How does a binder grip a site that puts greasy side chains, exposed backbone and negative charge side by side? That is the problem posed by HypA, a bacterial hydrogenase maturation factor, where a helix lies next to a strand and acidic residues surround both. Our binder is a nanobody. Every structure and binding outcome here is a computed prediction, not a measurement.

The target sequence: MHEMGIAQQLVTIALDAIPDDIENPRVEKMNLRIGKLAAVVAHSLSFCLEVITRNTPLEGAELIIDEVPVCLHCESCNHEWQTDTPAFGCPACKNGQVTMISGREIEISSIELADDQTIEK

The starting nanobody: EVQLVESGGGVVQPGGSLRLSCAASGFTFSSYPMYWYRQAAGIERELIASIDKDGRIYYVDSVKGRFTISRDNSENTMYLQMNSLRAEDTGLYYCATWNTSKKRQDLVWGQGTLVTVSS

The predicted pose of the binder on its target:
Amino acid sequence: MHEMGIAQQLVTIALDAIPDDIENPRVEKMNLRIGKLAAVVAHSLSFCLEVITRNTPLEGAELIIDEVPVCLHCESCNHEWQTDTPAFGCPACKNGQVTMISGREIEISSIELADDQTIEK
Amino acid sequence: EVQLVESGGGVVQPGGSLRLSCAASGFTFSSYPMYWYRQAAGIERELIASIDKDGRIYYVDSVKGRFTISRDNSENTMYLQMNSLRAEDTGLYYCATWNTSKKRQDLVWGQGTLVTVSS
């Protein structure tokens, strides 16, 4: 499953972010950047993450998804614009070669640790 | 503050080799995982290799067997040896690591070094 492989990569990277000097760490939030046109099914990715994170410091972490808009660049006139759909041509010069500069991201941006006050004594 | 500076990019023919360097400062280099990402024209940055503080290494399938990541903790430098380069390896190569606070960890990036594979 494609989403399972992506989830494994994300979990590996997220676990690396946990400081070594915390006893019994617990992650409260995982912040992801997911492009609007990313080649993943968000529900499937979330399910895979829930499964893979069991019995890890990431278990139960809230998954925060920042949907990244599609931004395009025209190679001919350097016009940049945001769209909800893939463009077929540059709106300024009509036939310029267009490249996507954002909108396909599948990456972790941050994690947030819980205020784990496991000890009073 | 965390600073990452990539170098070693250039123009090479298909089948050629390049070695990239990532000079790091502003943190305890030996205690942090390091990552290489690649951004080809028209697509988003993608993770291609990682090496953690204990030397555990990961590669994506498209570079496995051709690229070798390494780190030199005495020089605060990470490397990427790229062999058997292909046209699709053309892109901007970034190193990345975590910028650590007590509760929040943010992934941070260098400025990138350009690799062009063309005949």

Numbering runs sequentially along each chain and follows no antibody scheme. Every substitution is made in the binder, and each mutant is built on and compared with the current lead, initially the starting nanobody.

Problem: In the binder's CDR3 loop, Arg104 hydrogen-bonds to target Ser110 and forms a salt bridge with target Glu112. Is any binding penalty predicted from changing arginine 104 to glutamine?

Solution: None, and no bonus either, so arginine stays. Gln104 rests against the same two residues, which suggests that the salt bridge is dispensable.

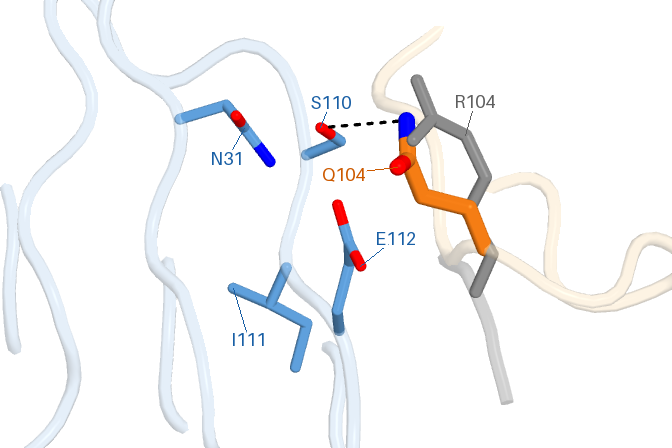
Arginine 104 to glutamine, with the old side chain gray, the new one orange, and target residues including Ser110 and Glu112 blue. In every panel, a dashed line is a polar contact in that particular model; the description keeps to bonds found in a majority of the models.

Problem: Tyr35 in CDR1 lies against Ile13 and hydrogen-bonds to Asp16, both on the target helix. Is the tyrosine 35 to leucine mutant predicted to bind more strongly?

Solution: No, it appears to bind more weakly. No reliable pose emerges, but leucine has neither the ring nor the hydroxyl, and either loss could matter.

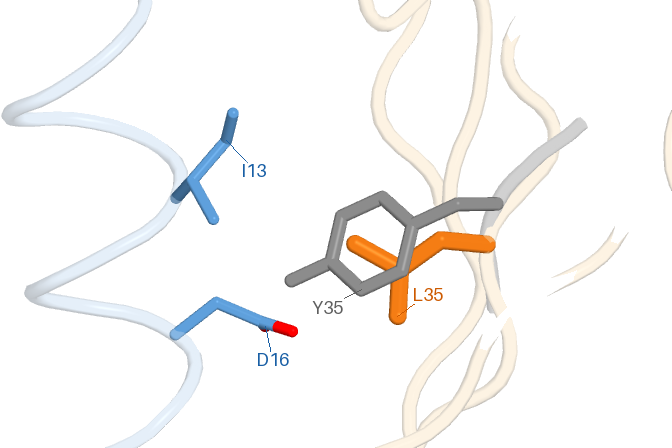
Tyrosine 35 to leucine, beside target Ile13 and Asp16.

Problem: In CDR3, Trp98 contacts target Ile13, Ala17, Ile108 and Ser110. Binder Gln105 touches target Ala17, Pro19 and Ile111, pairing backbones with the last. Change tryptophan 98 to phenylalanine and glutamine 105 to tyrosine: which is predicted to bind more tightly, mutant or lead?

Solution: The current lead. The mutant cannot be placed with confidence, and we cannot divide the blame between its substitutions.

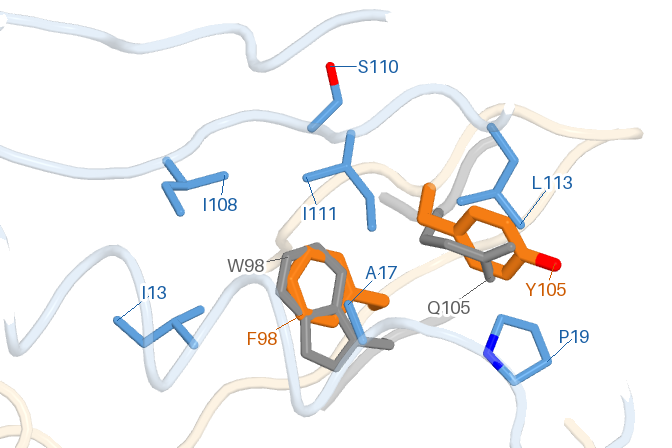
Tryptophan 98 to phenylalanine and glutamine 105 to tyrosine, near target Ile13, Ala17 and Ile111.

Problem: Lys103 in CDR3 pairs backbones with target Leu113 and forms a salt bridge with target Asp115. Which direction does predicted binding move with lysine 103 to arginine?

Solution: Sharply upward, and this mutant becomes the lead. Arg103 keeps both interactions and adds salt bridges to target Glu28 and Glu112, closer packing, and another hydrogen bond to the Leu113 backbone. Its broad guanidinium group probably serves several acceptors at once better than lysine's amine can.

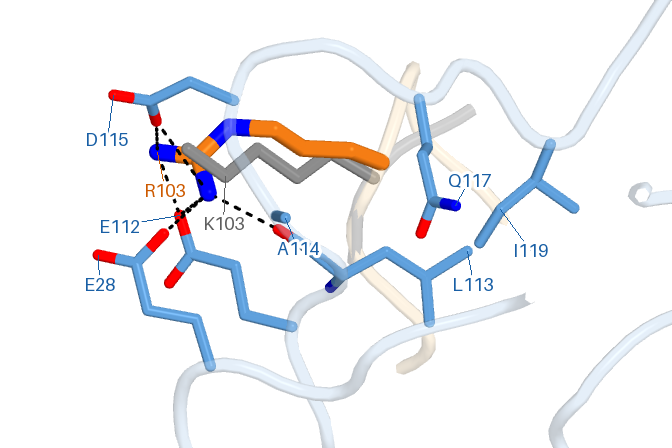
Lysine 103 to arginine, among target Glu28, Glu112, Leu113 and Asp115.

Problem: Binder Arg104 still engages target Ser110 and Glu112. Does the model assign a penalty to arginine 104 to threonine?

Solution: Yes, a penalty. Thr104 only grazes the target. Since glutamine gives up the charge without harm, the likely trouble is that short, branched threonine cannot lie along the strand as well.

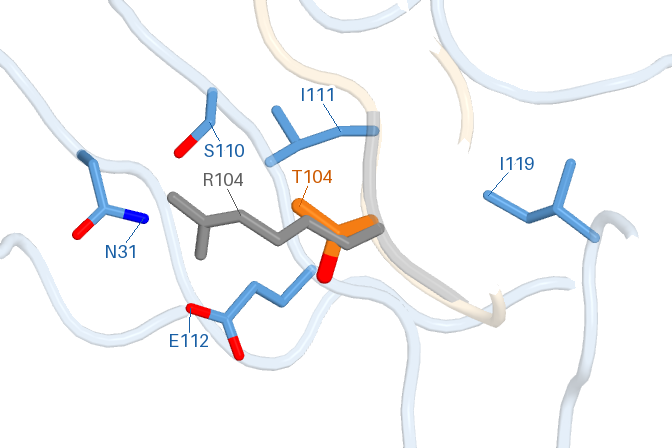
Arginine 104 to threonine, with target Ser110, Ile111, Glu112 and Ile119.

Problem: Pro33 in CDR1 makes only glancing contact with target Asp16. Should we expect stronger binding from proline 33 to arginine?

Solution: No, it appears comparable, and proline stays. Arg33 forms a salt bridge with Asp16, but binder Lys53 loses its bridge to target Asp20, and binder Trp98 loses contact with target Ile108. The gain and losses may cancel.

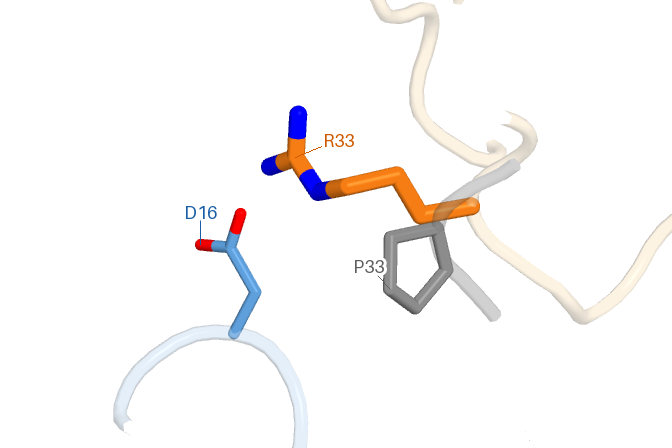
Proline 33 to arginine, beside target Asp16.

Problem: Asp106 in CDR3 just brushes target Ser109 and Ser110. Compare the aspartate 106 to proline mutant with the current lead: which is modelled to bind more tightly?

Solution: The lead, by a wide margin, and the mutant has no dependable pose. Binder residues 105 and 107 both pair backbones with the target strand, so a rigid proline between them plausibly distorts that pairing.

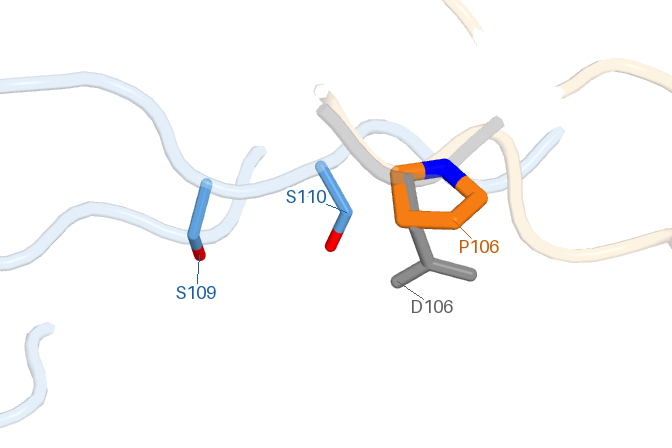
Aspartate 106 to proline, opposite target Ser109 and Ser110.

Problem: Take the same aspartate, with its faint contact to the two target serines. Which way does computed binding move with aspartate 106 to tryptophan?

Solution: Steeply downward. Trp106 settles against target Ser110, while binder Arg104 loses its salt bridge to target Glu112. That bridge already looks dispensable, so the contacts do not explain so large a drop.

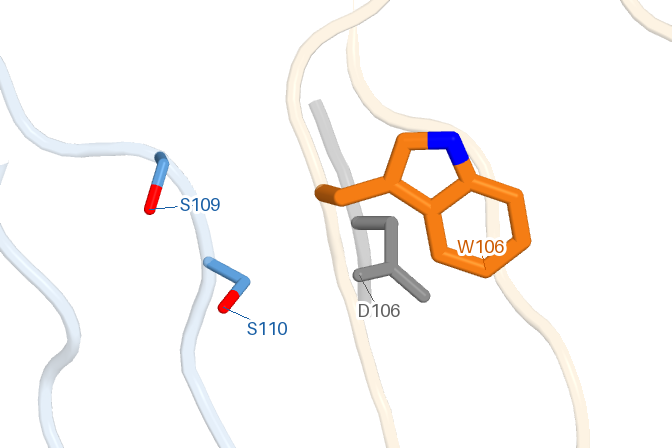
Aspartate 106 to tryptophan, opposite target Ser109 and Ser110.

Problem: In this lead, Tyr35 hydrogen-bonds to target Asp16, and Asp106 skims the target strand. Is there a predicted cost to combining tyrosine 35 to histidine with aspartate 106 to proline?

Solution: Yes, a heavy one, with no trustworthy pose. Proline alone does severe damage, so we learn little about histidine.

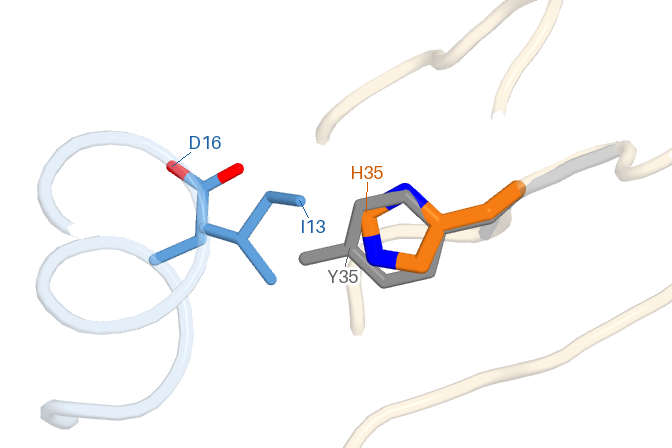
Tyrosine 35 to histidine near target Ile13 and Asp16, with the mutant laid onto the lead's pose.

Problem: Start again from those two residues and their contacts with the target's Asp16 and serines. Is tyrosine 35 to phenylalanine, together with aspartate 106 to asparagine, predicted to strengthen binding?

Solution: No, binding appears far weaker, and the pose is uncertain. Both substitutions nearly preserve shape, so the missing hydroxyl, the missing charge, or both may be responsible.

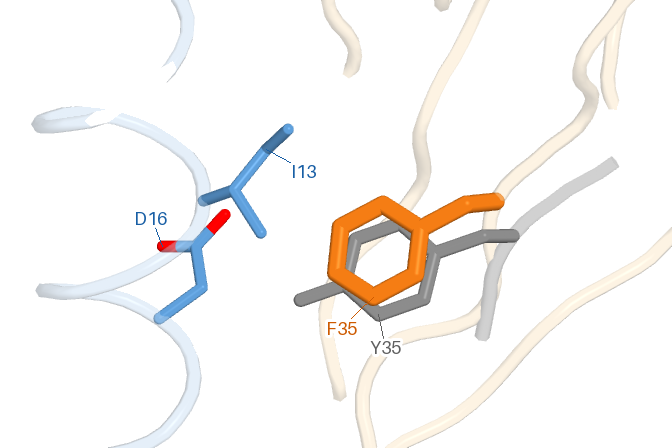
Tyrosine 35 to phenylalanine, beside target Ile13 and Asp16.

Problem: Binder Arg103 engages target Glu28, Glu112, Leu113 and Asp115, while binder Arg104 holds target Ser110 and Glu112. Change arginine 103 to threonine and arginine 104 to tyrosine: does the prediction favor mutant or lead?

Solution: The current lead, by far. Losing the network around position 103 is a plausible cause, but with two substitutions and no credible pose, this mutant cannot establish it.

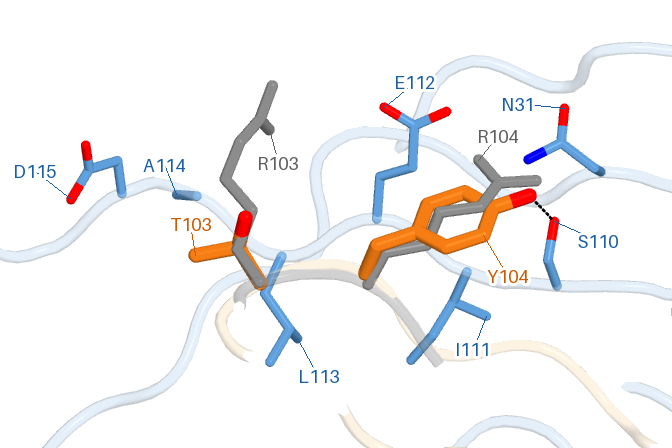
Arginine 103 to threonine and arginine 104 to tyrosine, along target Ser110 through Asp115.

Problem: Binder Gln105 now hydrogen-bonds to the backbone of target Ala17, touches target Ala17, Ile111 and Ile119, and pairs backbones with Ile111. Where does predicted binding go with glutamine 105 to alanine?

Solution: Upward, and alanine is carried forward. Ala105 keeps only the backbone pairing. Elsewhere, binder Trp98 gains a hydrogen bond to the backbone of target Ile13, and binder Tyr35 and Leu47 gain packing against target Asp16 and Gln9, respectively. A smaller side chain may let the nanobody seat itself better on the helix.

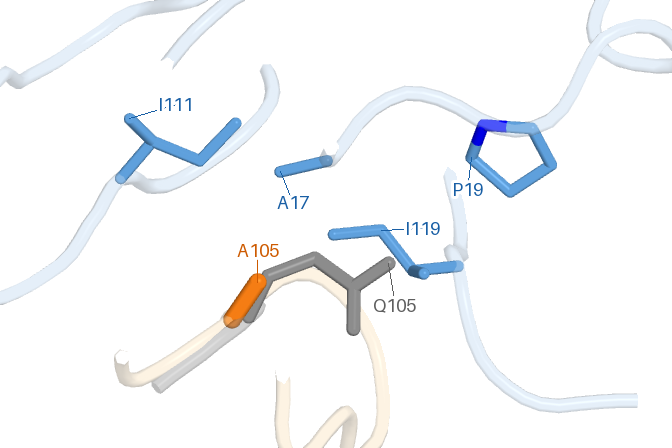
Glutamine 105 to alanine, among target Ala17, Pro19, Ile111 and Ile119.

Problem: Besides that hydrogen bond to Ile13, binder Trp98 nestles against target Ile13, Ala17 and Ile108. Any computed penalty from tryptophan 98 to phenylalanine alone?

Solution: Yes, a large one. Phe98 still touches Ile13 and Ala17 but loses Ile108 and the hydrogen bond. The indole probably supplies both the reach to span helix and strand and an NH donor that phenylalanine lacks.

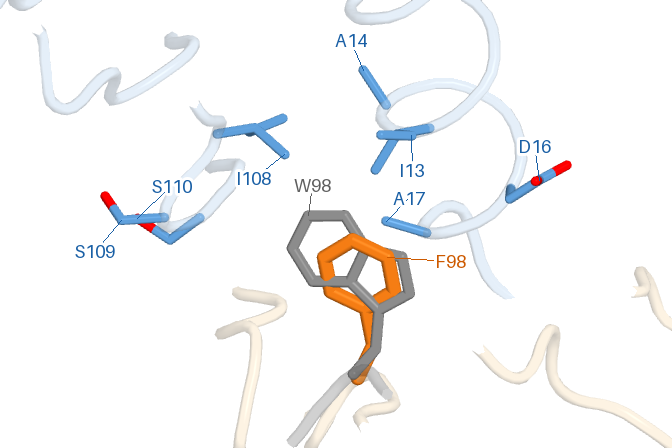
Tryptophan 98 to phenylalanine, with target Ile13, Ala17 and Ile108.

Problem: Binder Arg104 hydrogen-bonds to target Ser110 and meets target Glu112 through both packing and charge. Is the arginine 104 to tyrosine mutant predicted to bind more strongly?

Solution: No, it appears comparable, so the lead stands. Tyr104 lies against Glu112, supporting the idea that reach matters more than charge here. It also points to Thr103 as the likelier culprit in the earlier pair, although the lead has since changed.

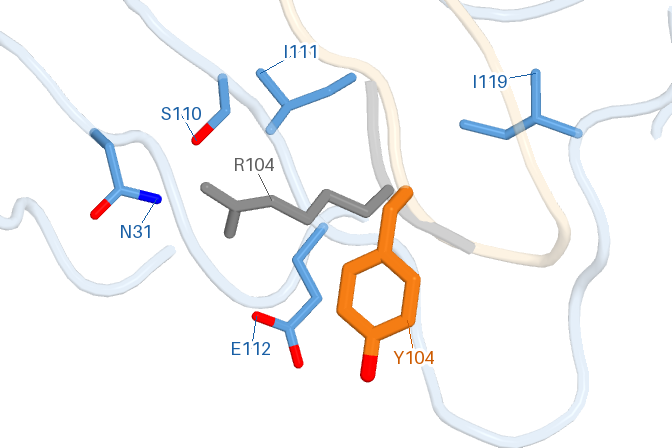
Arginine 104 to tyrosine, near target Ser110 and Glu112.

Problem: With Ala105 in place, binder Asp106 sits against target Ser110. Make aspartate 106 to proline in this setting: which is expected to bind more tightly?

Solution: The current lead, again by a long way. The mutant yields no convincing pose, and the neighboring alanine apparently does nothing to accommodate proline.

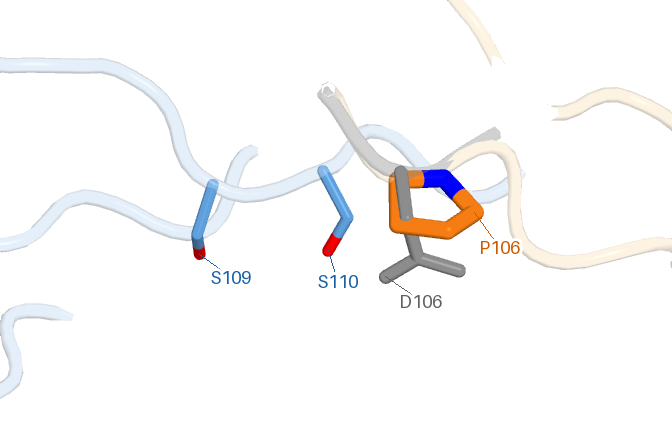
Aspartate 106 to proline, beside target Ser109 and Ser110.

Problem: Asp54 in CDR2 sits near the like charge of target Asp20. Binder Arg103 bridges to target Glu28, Glu112 and Asp115 and bonds to the backbone of target Leu113. Which direction does modelled binding move with aspartate 54 to asparagine plus arginine 103 to asparagine?

Solution: Upward, and both are kept. Neutral Asn54 scarcely contacts Asp20. Asn103 gives up the salt bridges but retains the Leu113 bonds and hydrogen-bonds to Asp115, while binder Thr100 gains a bond to the backbone of target Ile119. Relieved repulsion and preserved hydrogen bonding may both contribute, but neither substitution can be credited alone.

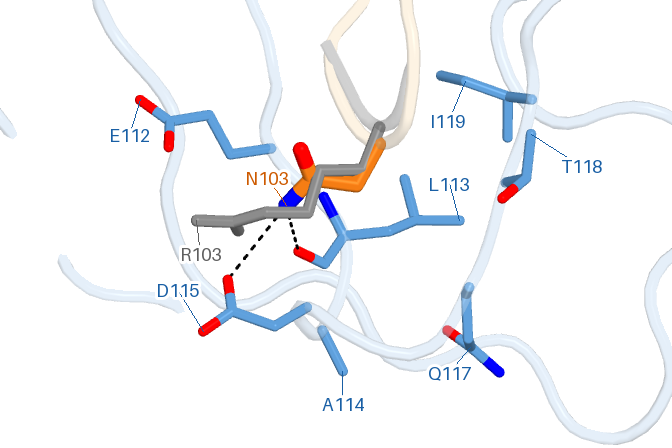
Arginine 103 to asparagine, near target Leu113, Asp115 and Ile119.

This mutant is the best overall and is predicted to bind far better than the start. Its net changes are aspartate 54 to asparagine, lysine 103 to asparagine and glutamine 105 to alanine.

The final sequence: EVQLVESGGGVVQPGGSLRLSCAASGFTFSSYPMYWYRQAAGIERELIASIDKNGRIYYVDSVKGRFTISRDNSENTMYLQMNSLRAEDTGLYYCATWNTSKNRADLVWGQGTLVTVSS

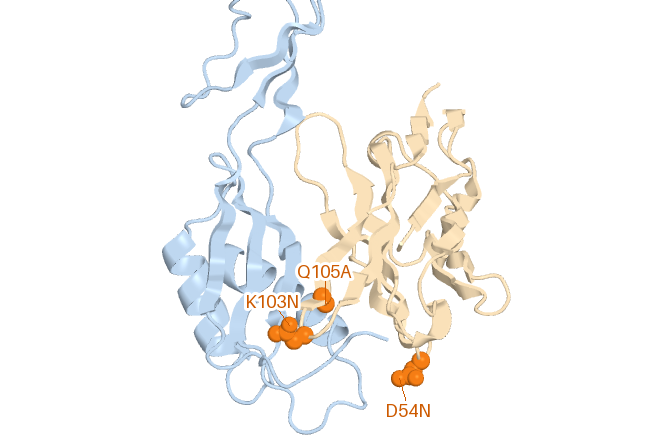
The final complex, with the target pale blue, the binder pale orange, and side chains that differ from the start as orange spheres.

So what does HypA want from a binder? The predictions favor a CDR3 whose backbone at 103, 105 and 107 pairs with target Leu113, Ile111 and Ser109. Against the target helix, they favor tryptophan at binder position 98 and tyrosine at 35, each offering a ring and a hydrogen-bond donor.

Binder position 103 does best with a side chain that can bond to target backbone and Asp115, such as arginine, or asparagine when accompanied by a neutral residue at 54. Position 104 needs enough length to lie against target Glu112, 105 is best kept small, and 106 is best left as aspartate despite its modest contacts. The predictions argue against leucine at 35, phenylalanine at 98, threonine at 104, and proline or tryptophan at 106, and against assuming that an extra salt bridge will help.